Mutating a nanobody against a DinB-like protein

A largely helical surface that mixes hydrocarbon side chains with acids and amides poses a double problem: a binder must cover the greasy parts without stranding polar groups away from water. The target here, a DinB-like domain-containing protein from Acidobacteriota, presented such a site to a nanobody. All structures and outcomes below come from prediction, and no affinity was measured.

Target sequence: MTEYQQHLDSYTEGNDPLAMQEQAPIILMNLIKGAADTELRARPAPGKWSIGEILVHLADDEIATAWRYRQMIEHCGCDLASFDQDQWARLGDYASWNPSEALELFRLLRAANLRMLAKLNSEDWQKYGIHAERGKITVADLARHMAGHDINHIDQVRRILGRAEAAAS

Starting nanobody: QVQLQESGGGLVQPGGSLRLSCAASGSVSSDFVFGWYRQPPGKQREWVATILSAGGAYYADSVKGRFAISRDNAKNTVYLQMNDLKPEDTAVYYCNAFVVFVNSWGQGTQVTVSS

Backbone model:
Amino acid sequence: MTEYQQHLDSYTEGNDPLAMQEQAPIILMNLIKGAADTELRARPAPGKWSIGEILVHLADDEIATAWRYRQMIEHCGCDLASFDQDQWARLGDYASWNPSEALELFRLLRAANLRMLAKLNSEDWQKYGIHAERGKITVADLARHMAGHDINHIDQVRRILGRAEAAAS
Amino acid sequence: QVQLQESGGGLVQPGGSLRLSCAASGSVSSDFVFGWYRQPPGKQREWVATILSAGGAYYADSVKGRFAISRDNAKNTVYLQMNDLKPEDTAVYYCNAFVVFVNSWGQGTQVTVSS
């Protein structure tokens, strides 16, 4: 196993983060396939995102991450601009989106990023940026972080769907 | 559950070629991510190649340019074309399938590169 592959395995319990990232849109599509539009748009509590809003957030995070990957590769050692996800949710009017369109946007952005990541050489994976709170993060670190980020939101979507089923029974 | 069966291993001279096959059966779909791993004699299993469900393929540095992974979704089969084989490619080769964060493994096929 290459140094690069060993690095990737350490953060996802031996799983390939690119494989994990590719699976996330598929898992989400299957989770929401039978849900009513009203269920996808309903916020589970005040101040909490609906499933539809989570899907737009995933797409916007993928946009930000696409830029970060390219910045780190082109300008290794660059500062990585932070962003306020709650402000982005307001600016993007996440609540108004069609949830199926949001998921499709996430899927396409993810596919484009994975096409690029799959072609990187070992040197590219070690290129890095400086995150205000996390410090030095490599392209490999960011890819693994996004795989974990997907799991967190998939679990969040499952919890919302499970709560809705309990209330309806 | 998915079951994986490798074939195509054998003895080959340095500079030669082999094509490994991995037949997947059971609950198989086009959404699977497939990979090849190998375990050289006396060493830990190491990653060789991955092919994503959308077709993107990537490789360990030691095999890049010599090996090619591919898939035939109609046959539920994954291939590893191994060219310009070297003695250090001697290993048991394992097929891997990954879906919904679950790994499945084949039994392995022996590849021996020797004069």
């Amino acid at each position: 196993m290459t140094e690069y592959q060993q690095h990737l395995d350490s953060y996802t319990e031996g799983n390939d983060p690119l494989a994990m990232q590719e699976q996330a849109p598929i898992i989400l599509m299957n989770l929401i396939k039978g849900a009513a539009d009203t269920e996808l748009r309903a916020r589970p509590a005040p101040g909490k995102w609906s499933i539809g809003e989570i899907l737009v957030h995933l797409a916007d995070d993928e946009i930000a991450t696409a830029w970060r990957y390219r910045q780190m590769i082109e300008h290794c050692g660059c500062d990585l601009a932070s962003f306020d996800q709650d402000q982005w949710a307001r600016l993007g009017d996440y609540a108004s989106w069609n949830p199926s369109e949001a998921l499709e946007l996430f899927r396409l952005l993810r596919a484009a990023n994975l096409r690029m990541l799959a072609k990187l050489n070992s040197e590219d994976w070690q290129k890095y940026g400086i995150h205000a709170e996390r410090g030095k993060i490599t392209v490999a670190d960011l890819a693994r972080h996004m795989a974990g980020h997907d799991i967190n939101h998939i679990d969040q979507v499952r919890r919302i769907l499970g709560r809705a089923e309990a209330a309806a029974s | 559950q998915v079951q994986l069966q490798e074939s195509g291993g054998g003895l080959v001279q340095p500079g030669g070629s082999l094509r490994l096959s991995c037949a997947a059966s059971g609950s198989v779909s086009s959404d699977f991510v497939f990979g090849w791993y190998r375990q050289p004699p006396g060493k830990q299993r190491e990653w060789v190649a991955t092919i994503l469900s959308a077709g993107g393929a990537y490789y360990a540095d030691s095999v890049k340019g010599r090996f090619a992974i591919s898939r035939d979704n109609a046959k539920n089969t994954v291939y590893l074309q191994m060219n310009d084989l070297k003695p250090e490619d001697t290993a048991v080769y394992y097929c891997n399938a990954f879906v919904v964060f679950v790994n499945s493994w084949g039994q392995g096929t022996q590849v021996t590169v020797s004069s």

Numbering runs sequentially along each chain, without an antibody scheme. In the starting model, the nanobody's CDR2 loop lay against target Asp16, Leu18, Glu22 and Ala118, while CDR3 covered a stretch from Asn15 to Ile27 and reached Ile151. Each variant was made from the current lead, initially this starting design, and compared with it.

The first variant changed serine 53 to tyrosine in CDR2, where the serine hydrogen-bonded to target Glu22 through both backbone and side chain. Computed binding went down, and the mutation was dropped. No reliable pose emerged; the ring may have been too bulky for a position so close to the glutamate.

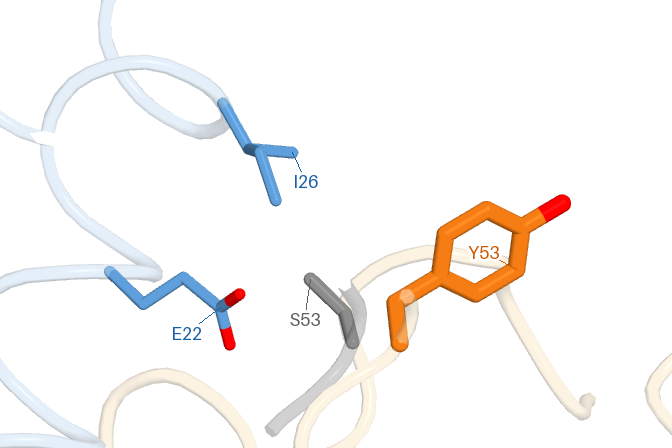
Serine 53 to tyrosine, overlaid on the earlier pose near Glu22 and Ile26, with the old side chain gray, the new one orange and target residues blue. Here and below, any dashes link polar atoms that lie close in one sampled model; some don't hold up in repeat predictions, and the text doesn't count them.

Tyrosine 58 to phenylalanine altered a CDR2 residue that hydrogen-bonded to target Asp16 and lay against Asp16, Leu18 and Ala118. The calculation disfavored it, and the tyrosine stayed. The placement of the nanobody became uncertain. Since only the hydroxyl was removed, its bond to the aspartate probably mattered.

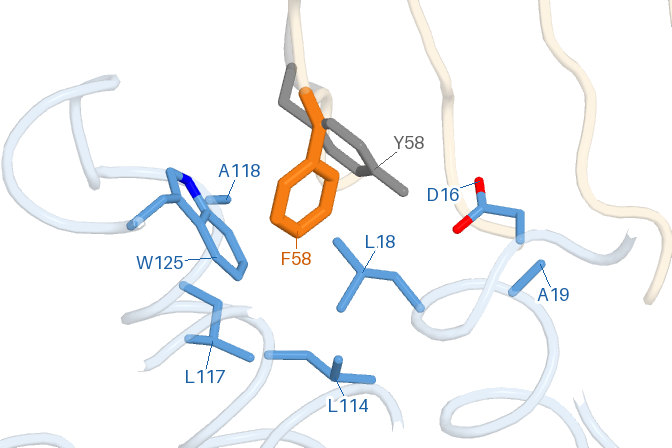
Tyrosine 58 to phenylalanine, with target Asp16, Leu18 and Ala118.

In CDR3, phenylalanine 101 to tyrosine added a hydroxyl to a ring resting on target Met20, Ile27 and Ile151. The modelled interface improved greatly, and this variant became the current lead. The tyrosine kept those contacts and also reached Gln23 and Ile154. It likely suited a hydrophobic patch with polar groups at its rim.

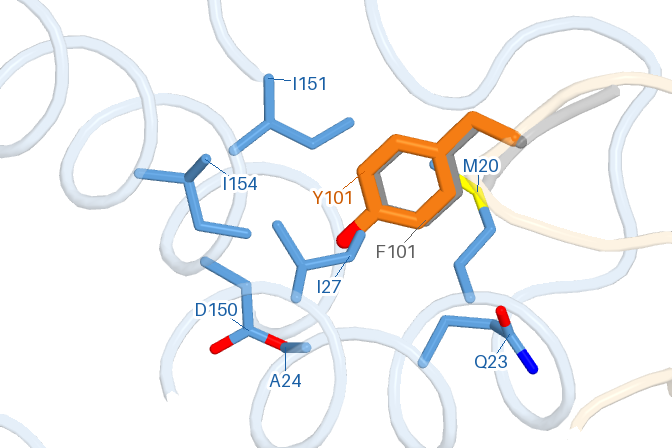
Phenylalanine 101 to tyrosine, among target Met20, Gln23, Ile27, Ile151 and Ile154.

Threonine 50 to isoleucine replaced a CDR2 residue that, in the current lead, hydrogen-bonded to target Asp16. Predicted affinity decreased sharply, so the threonine was retained. The model gave no trustworthy pose. Isoleucine cannot make that bond, and may have crowded the carboxylate with hydrocarbon.

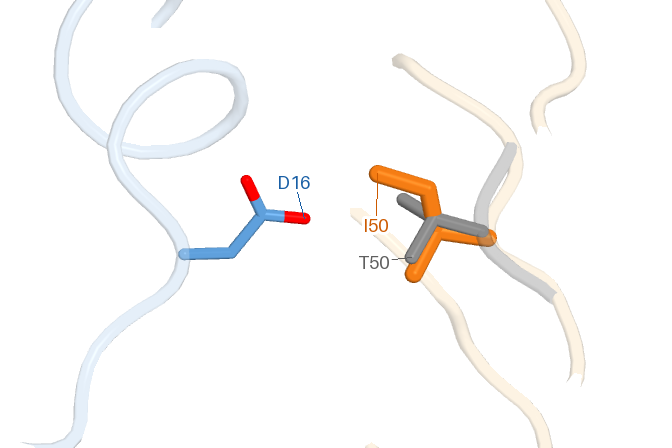
Threonine 50 to isoleucine, overlaid on the earlier pose beside target Asp16.

Nearby, leucine 52 to lysine changed a CDR2 side chain lying against target Glu22. Computed binding went down steeply, and the lead was unchanged. A salt bridge might have seemed plausible, but no dependable pose was found. The leucine probably supplied nonpolar packing in a spot too sheltered for a charge.

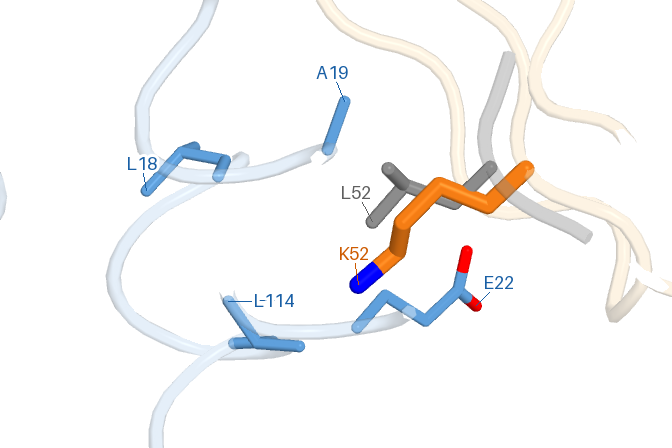
Leucine 52 to lysine, overlaid on the earlier pose near target Leu18, Ala19, Glu22 and Leu114.

Tyrosine 101 to aspartate exchanged the ring touching target Met20, Gln23, Ile27, Ile151 and Ile154 for a short acid. The modelled interface deteriorated badly, and the variant was set aside. Its binding mode was unresolved. Aspartate would presumably cover little of the patch while paying heavily to shed its water.

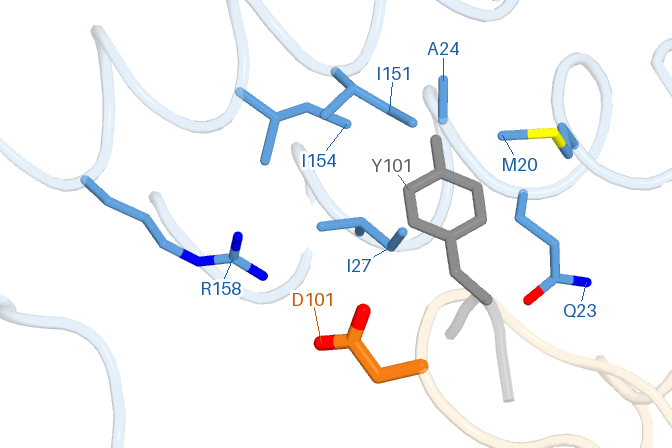
Tyrosine 101 to aspartate, overlaid on the earlier pose near target Met20, Ile27, Ile151 and Ile154.

The next variant combined tyrosine 58 to phenylalanine with valine 99 to asparagine. The tyrosine bonded to target Asp16, while the CDR3 valine only grazed Gln23. The pair was strongly disfavored by the calculation and was discarded, with no convincing pose. Phenylalanine had already been unfavorable in the starting design, but the asparagine's share could not be separated.

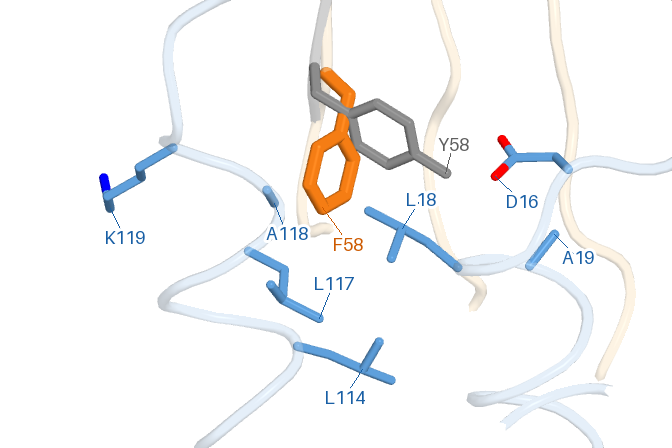
Tyrosine 58 to phenylalanine from the double mutant, overlaid on the earlier pose near target Asp16, Leu18 and Ala118.

Tyrosine 101 to lysine put a flexible, positive side chain where the ring met target Met20, Gln23 and the isoleucines. Predicted affinity decreased markedly, and tyrosine remained. Again the complex could not be placed with confidence. With both charges faring poorly, the patch appeared to need a broad, uncharged surface.

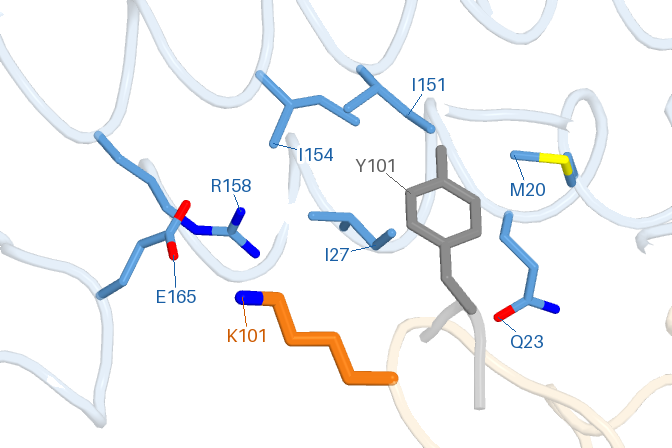
Tyrosine 101 to lysine, overlaid on the earlier pose near target Met20, Ile27, Ile154 and Glu165.

Valine 100 to leucine lengthened a CDR3 residue that touched target Ile27 and hydrogen-bonded to Gln23 through its backbone. Computed binding went up, making this the current lead. Leucine had the same partners, so the contacts alone did not explain the gain, though its longer reach may have fitted Ile27 more closely.

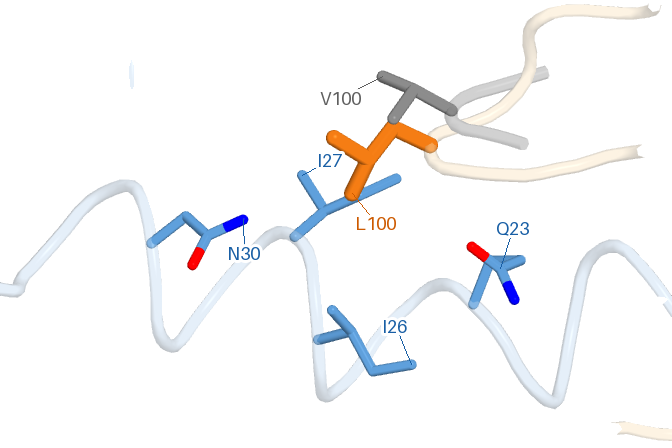
Valine 100 to leucine, with target Gln23, Ile26, Ile27 and Asn30.

Tyrosine 101 to isoleucine replaced a residue that, in this lead, also hydrogen-bonded to the backbone of target Met20 while keeping its earlier packing. The calculation disfavored the mutation heavily, and it was not kept. No credible pose resulted. Hydrophobicity alone seemed insufficient, since isoleucine lacks both the ring's reach and its hydroxyl.

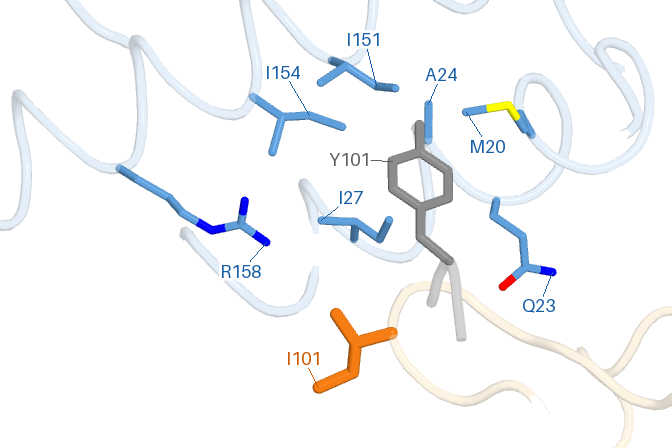
Tyrosine 101 to isoleucine, overlaid on the earlier pose near target Met20, Gln23, Ile27 and Ile151.

Glycine 56 to phenylalanine added a side chain at a CDR2 position with no consistent target contact. The modelled interface improved, and the variant took over as the current lead. The ring settled against target Leu114 and Arg115, and the nanobody's Leu52 now touched Leu114 too. The gain probably came from covering unused helix surface, where both leucine and the arginine's long stem suit an aromatic face.

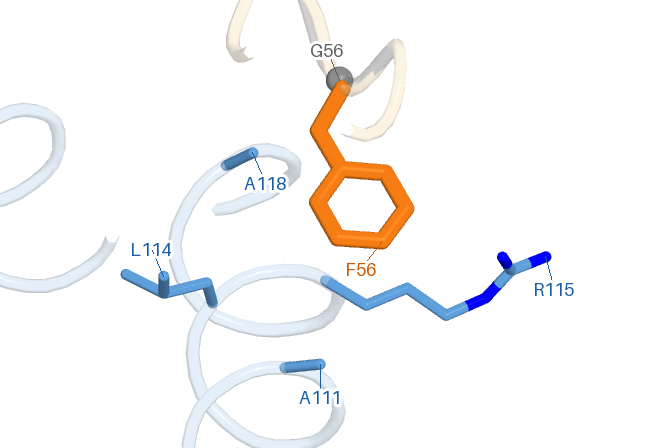
Glycine 56 to phenylalanine, with target Ala111, Leu114, Arg115 and Ala118.

Tyrosine 58 to asparagine was then paired with valine 99 to phenylalanine. The tyrosine spanned target Asp16, Leu18 and Ala118, and the valine brushed Gln23. Predicted affinity decreased, and neither mutation was carried forward. Asn58 touched only Leu18, which the nanobody's Leu52 also reached, while Phe99 stayed marginal. The lost contacts pointed toward position 58, without isolating it.

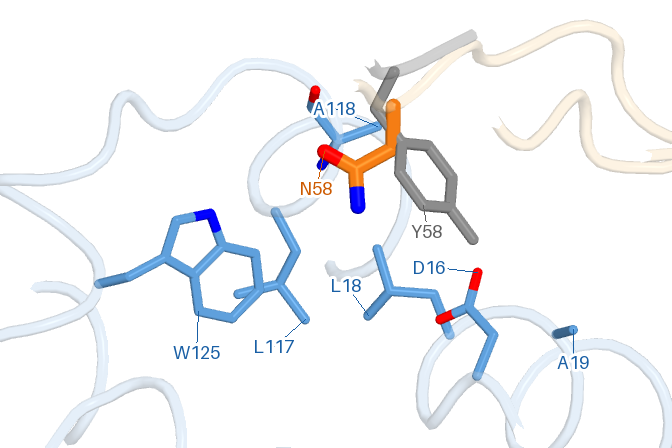
Tyrosine 58 to asparagine from the double mutant, with target Asp16, Leu18 and Ala118.

Serine 53 to alanine came together with valine 99 to tyrosine. The serine hydrogen-bonded to target Glu22, and the valine hardly met Gln23. Computed binding went up, and both mutations entered the current lead. Ala53 kept the backbone bond to Glu22, Tyr99 skimmed Gln23, Ile26 and Asn30, and the nanobody's Phe98 regained contact with Asn15. Neither mutation could be credited alone, but the serine hydroxyl was evidently dispensable in this combination.

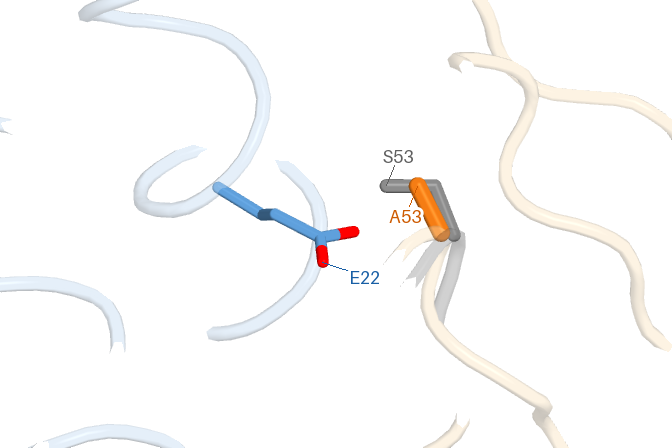
Serine 53 to alanine from the double mutant, beside target Glu22.

Leucine 52 to aspartate changed a residue now nestled against target Ala19, Glu22 and Leu114. The modelled interface deteriorated severely, and leucine stayed. No firm pose was obtained. Repulsion from Glu22 may have contributed, but lysine had also fared badly, so lost nonpolar packing was the likelier common cause.

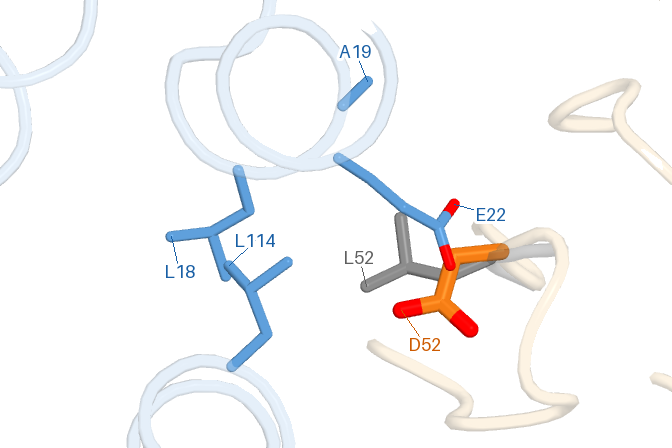
Leucine 52 to aspartate, overlaid on the earlier pose near target Ala19, Glu22 and Leu114.

Another variant joined tyrosine 58 to lysine with leucine 100 to glutamine. The tyrosine bonded to target Asp16 and covered Leu18 and Ala118; the leucine touched Ile27, with its backbone bonded to Gln23. The calculation disfavored the pair, leaving the lead as it was. Lys58 formed a salt bridge with Asp16 and still touched Leu18 and Ala118. Gln100 kept its predecessor's partners, but the nanobody's Leu52 lost Leu114. Either mutation could have weakened nonpolar packing by more than the salt bridge repaid.

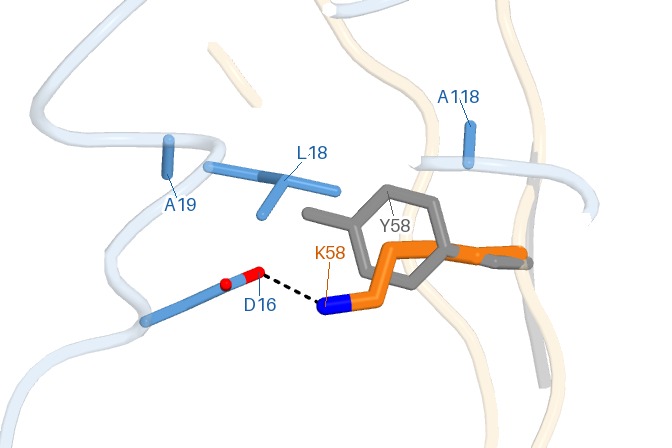
Tyrosine 58 to lysine from the double mutant, with target Asp16, Leu18 and Ala118.

Tyrosine 58 to serine and phenylalanine 98 to leucine replaced the CDR2 ring at target Asp16 and a CDR3 ring lying across Asn15, Ala19, Met20 and Gln23. Predicted affinity decreased, and both rings were retained. Ser58 touched only Ala118, and Leu98 no longer reached Asn15. The nanobody's Val33, Thr50 and Leu52 gained contacts with Gln23, Asp16 and Leu18 respectively, apparently too little to offset the smaller side chains. The two effects could not be separated.

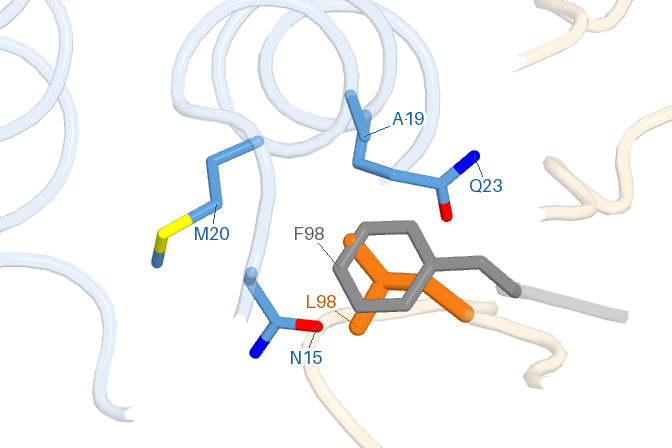
Phenylalanine 98 to leucine from the double mutant, with target Asn15, Ala19, Met20 and Gln23.

Tyrosine 99 to asparagine altered a residue only lightly in touch with target Gln23, Ile26 and Asn30. Computed binding went down sharply, and the tyrosine was kept. The pose was no longer well defined. Such faint contacts did not explain so large an effect; asparagine may have disturbed the shape of CDR3.

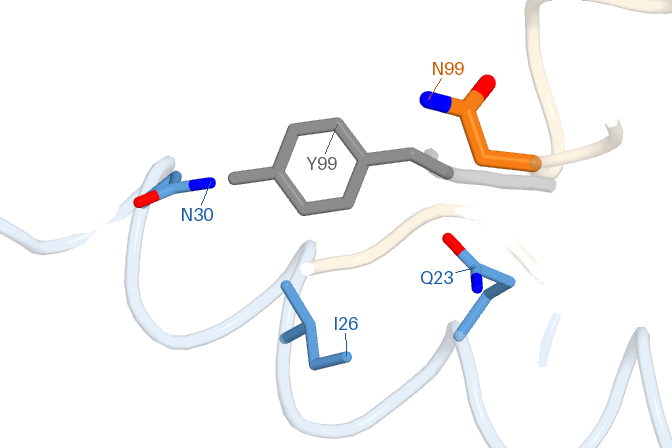
Tyrosine 99 to asparagine, overlaid on the earlier pose near target Gln23, Ile26 and Asn30.

The best design overall was the lead carrying serine 53 to alanine, glycine 56 to phenylalanine, valine 99 to tyrosine, valine 100 to leucine and phenylalanine 101 to tyrosine. Its modelled interface was confidently placed and greatly improved over the start.

Final nanobody: QVQLQESGGGLVQPGGSLRLSCAASGSVSSDFVFGWYRQPPGKQREWVATILAAGFAYYADSVKGRFAISRDNAKNTVYLQMNDLKPEDTAVYYCNAFYLYVNSWGQGTQVTVSS

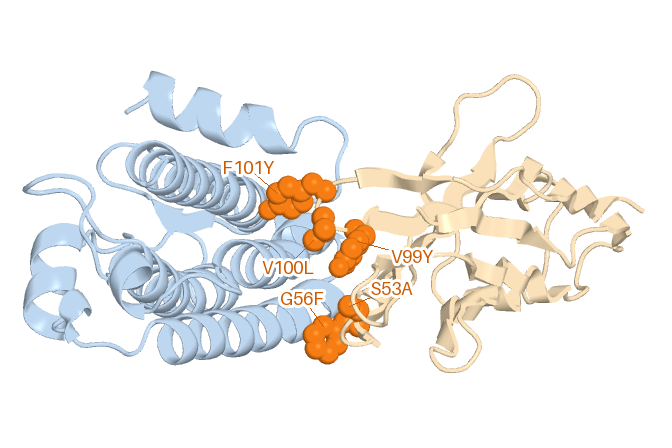
The whole final complex, with the target pale blue, the nanobody pale orange and the side chains that differ from the start as orange spheres.

The predictions favored a binder that laid uncharged rings and leucines over this target's nonpolar patches while satisfying the polar groups between them. In CDR3, that meant tyrosine at 101 over target Met20, Ile27, Ile151 and Ile154, and leucine at 100 against Ile27. Phe98 lay across Ala19 and Met20, though it was never changed alone. In CDR2, the calculation preferred leucine at 52, phenylalanine at 56 against target Leu114 and Arg115, and tyrosine at 58 with threonine at 50, whose hydroxyls could serve Asp16. A small residue at 53 and tyrosine at 99 were favored together. Backbone hydrogen bonds from binder positions 53 and 54 to target Glu22, and from 31 and 100 to Gln23, were present in both the starting and final models.

The predictions argued against charge at binder positions 52 or 101, isoleucine at 50 or 101, a bulky ring at 53 and asparagine at 99. Every variant that gave up the nanobody's Tyr58 was also disfavored, even the one that gained a salt bridge.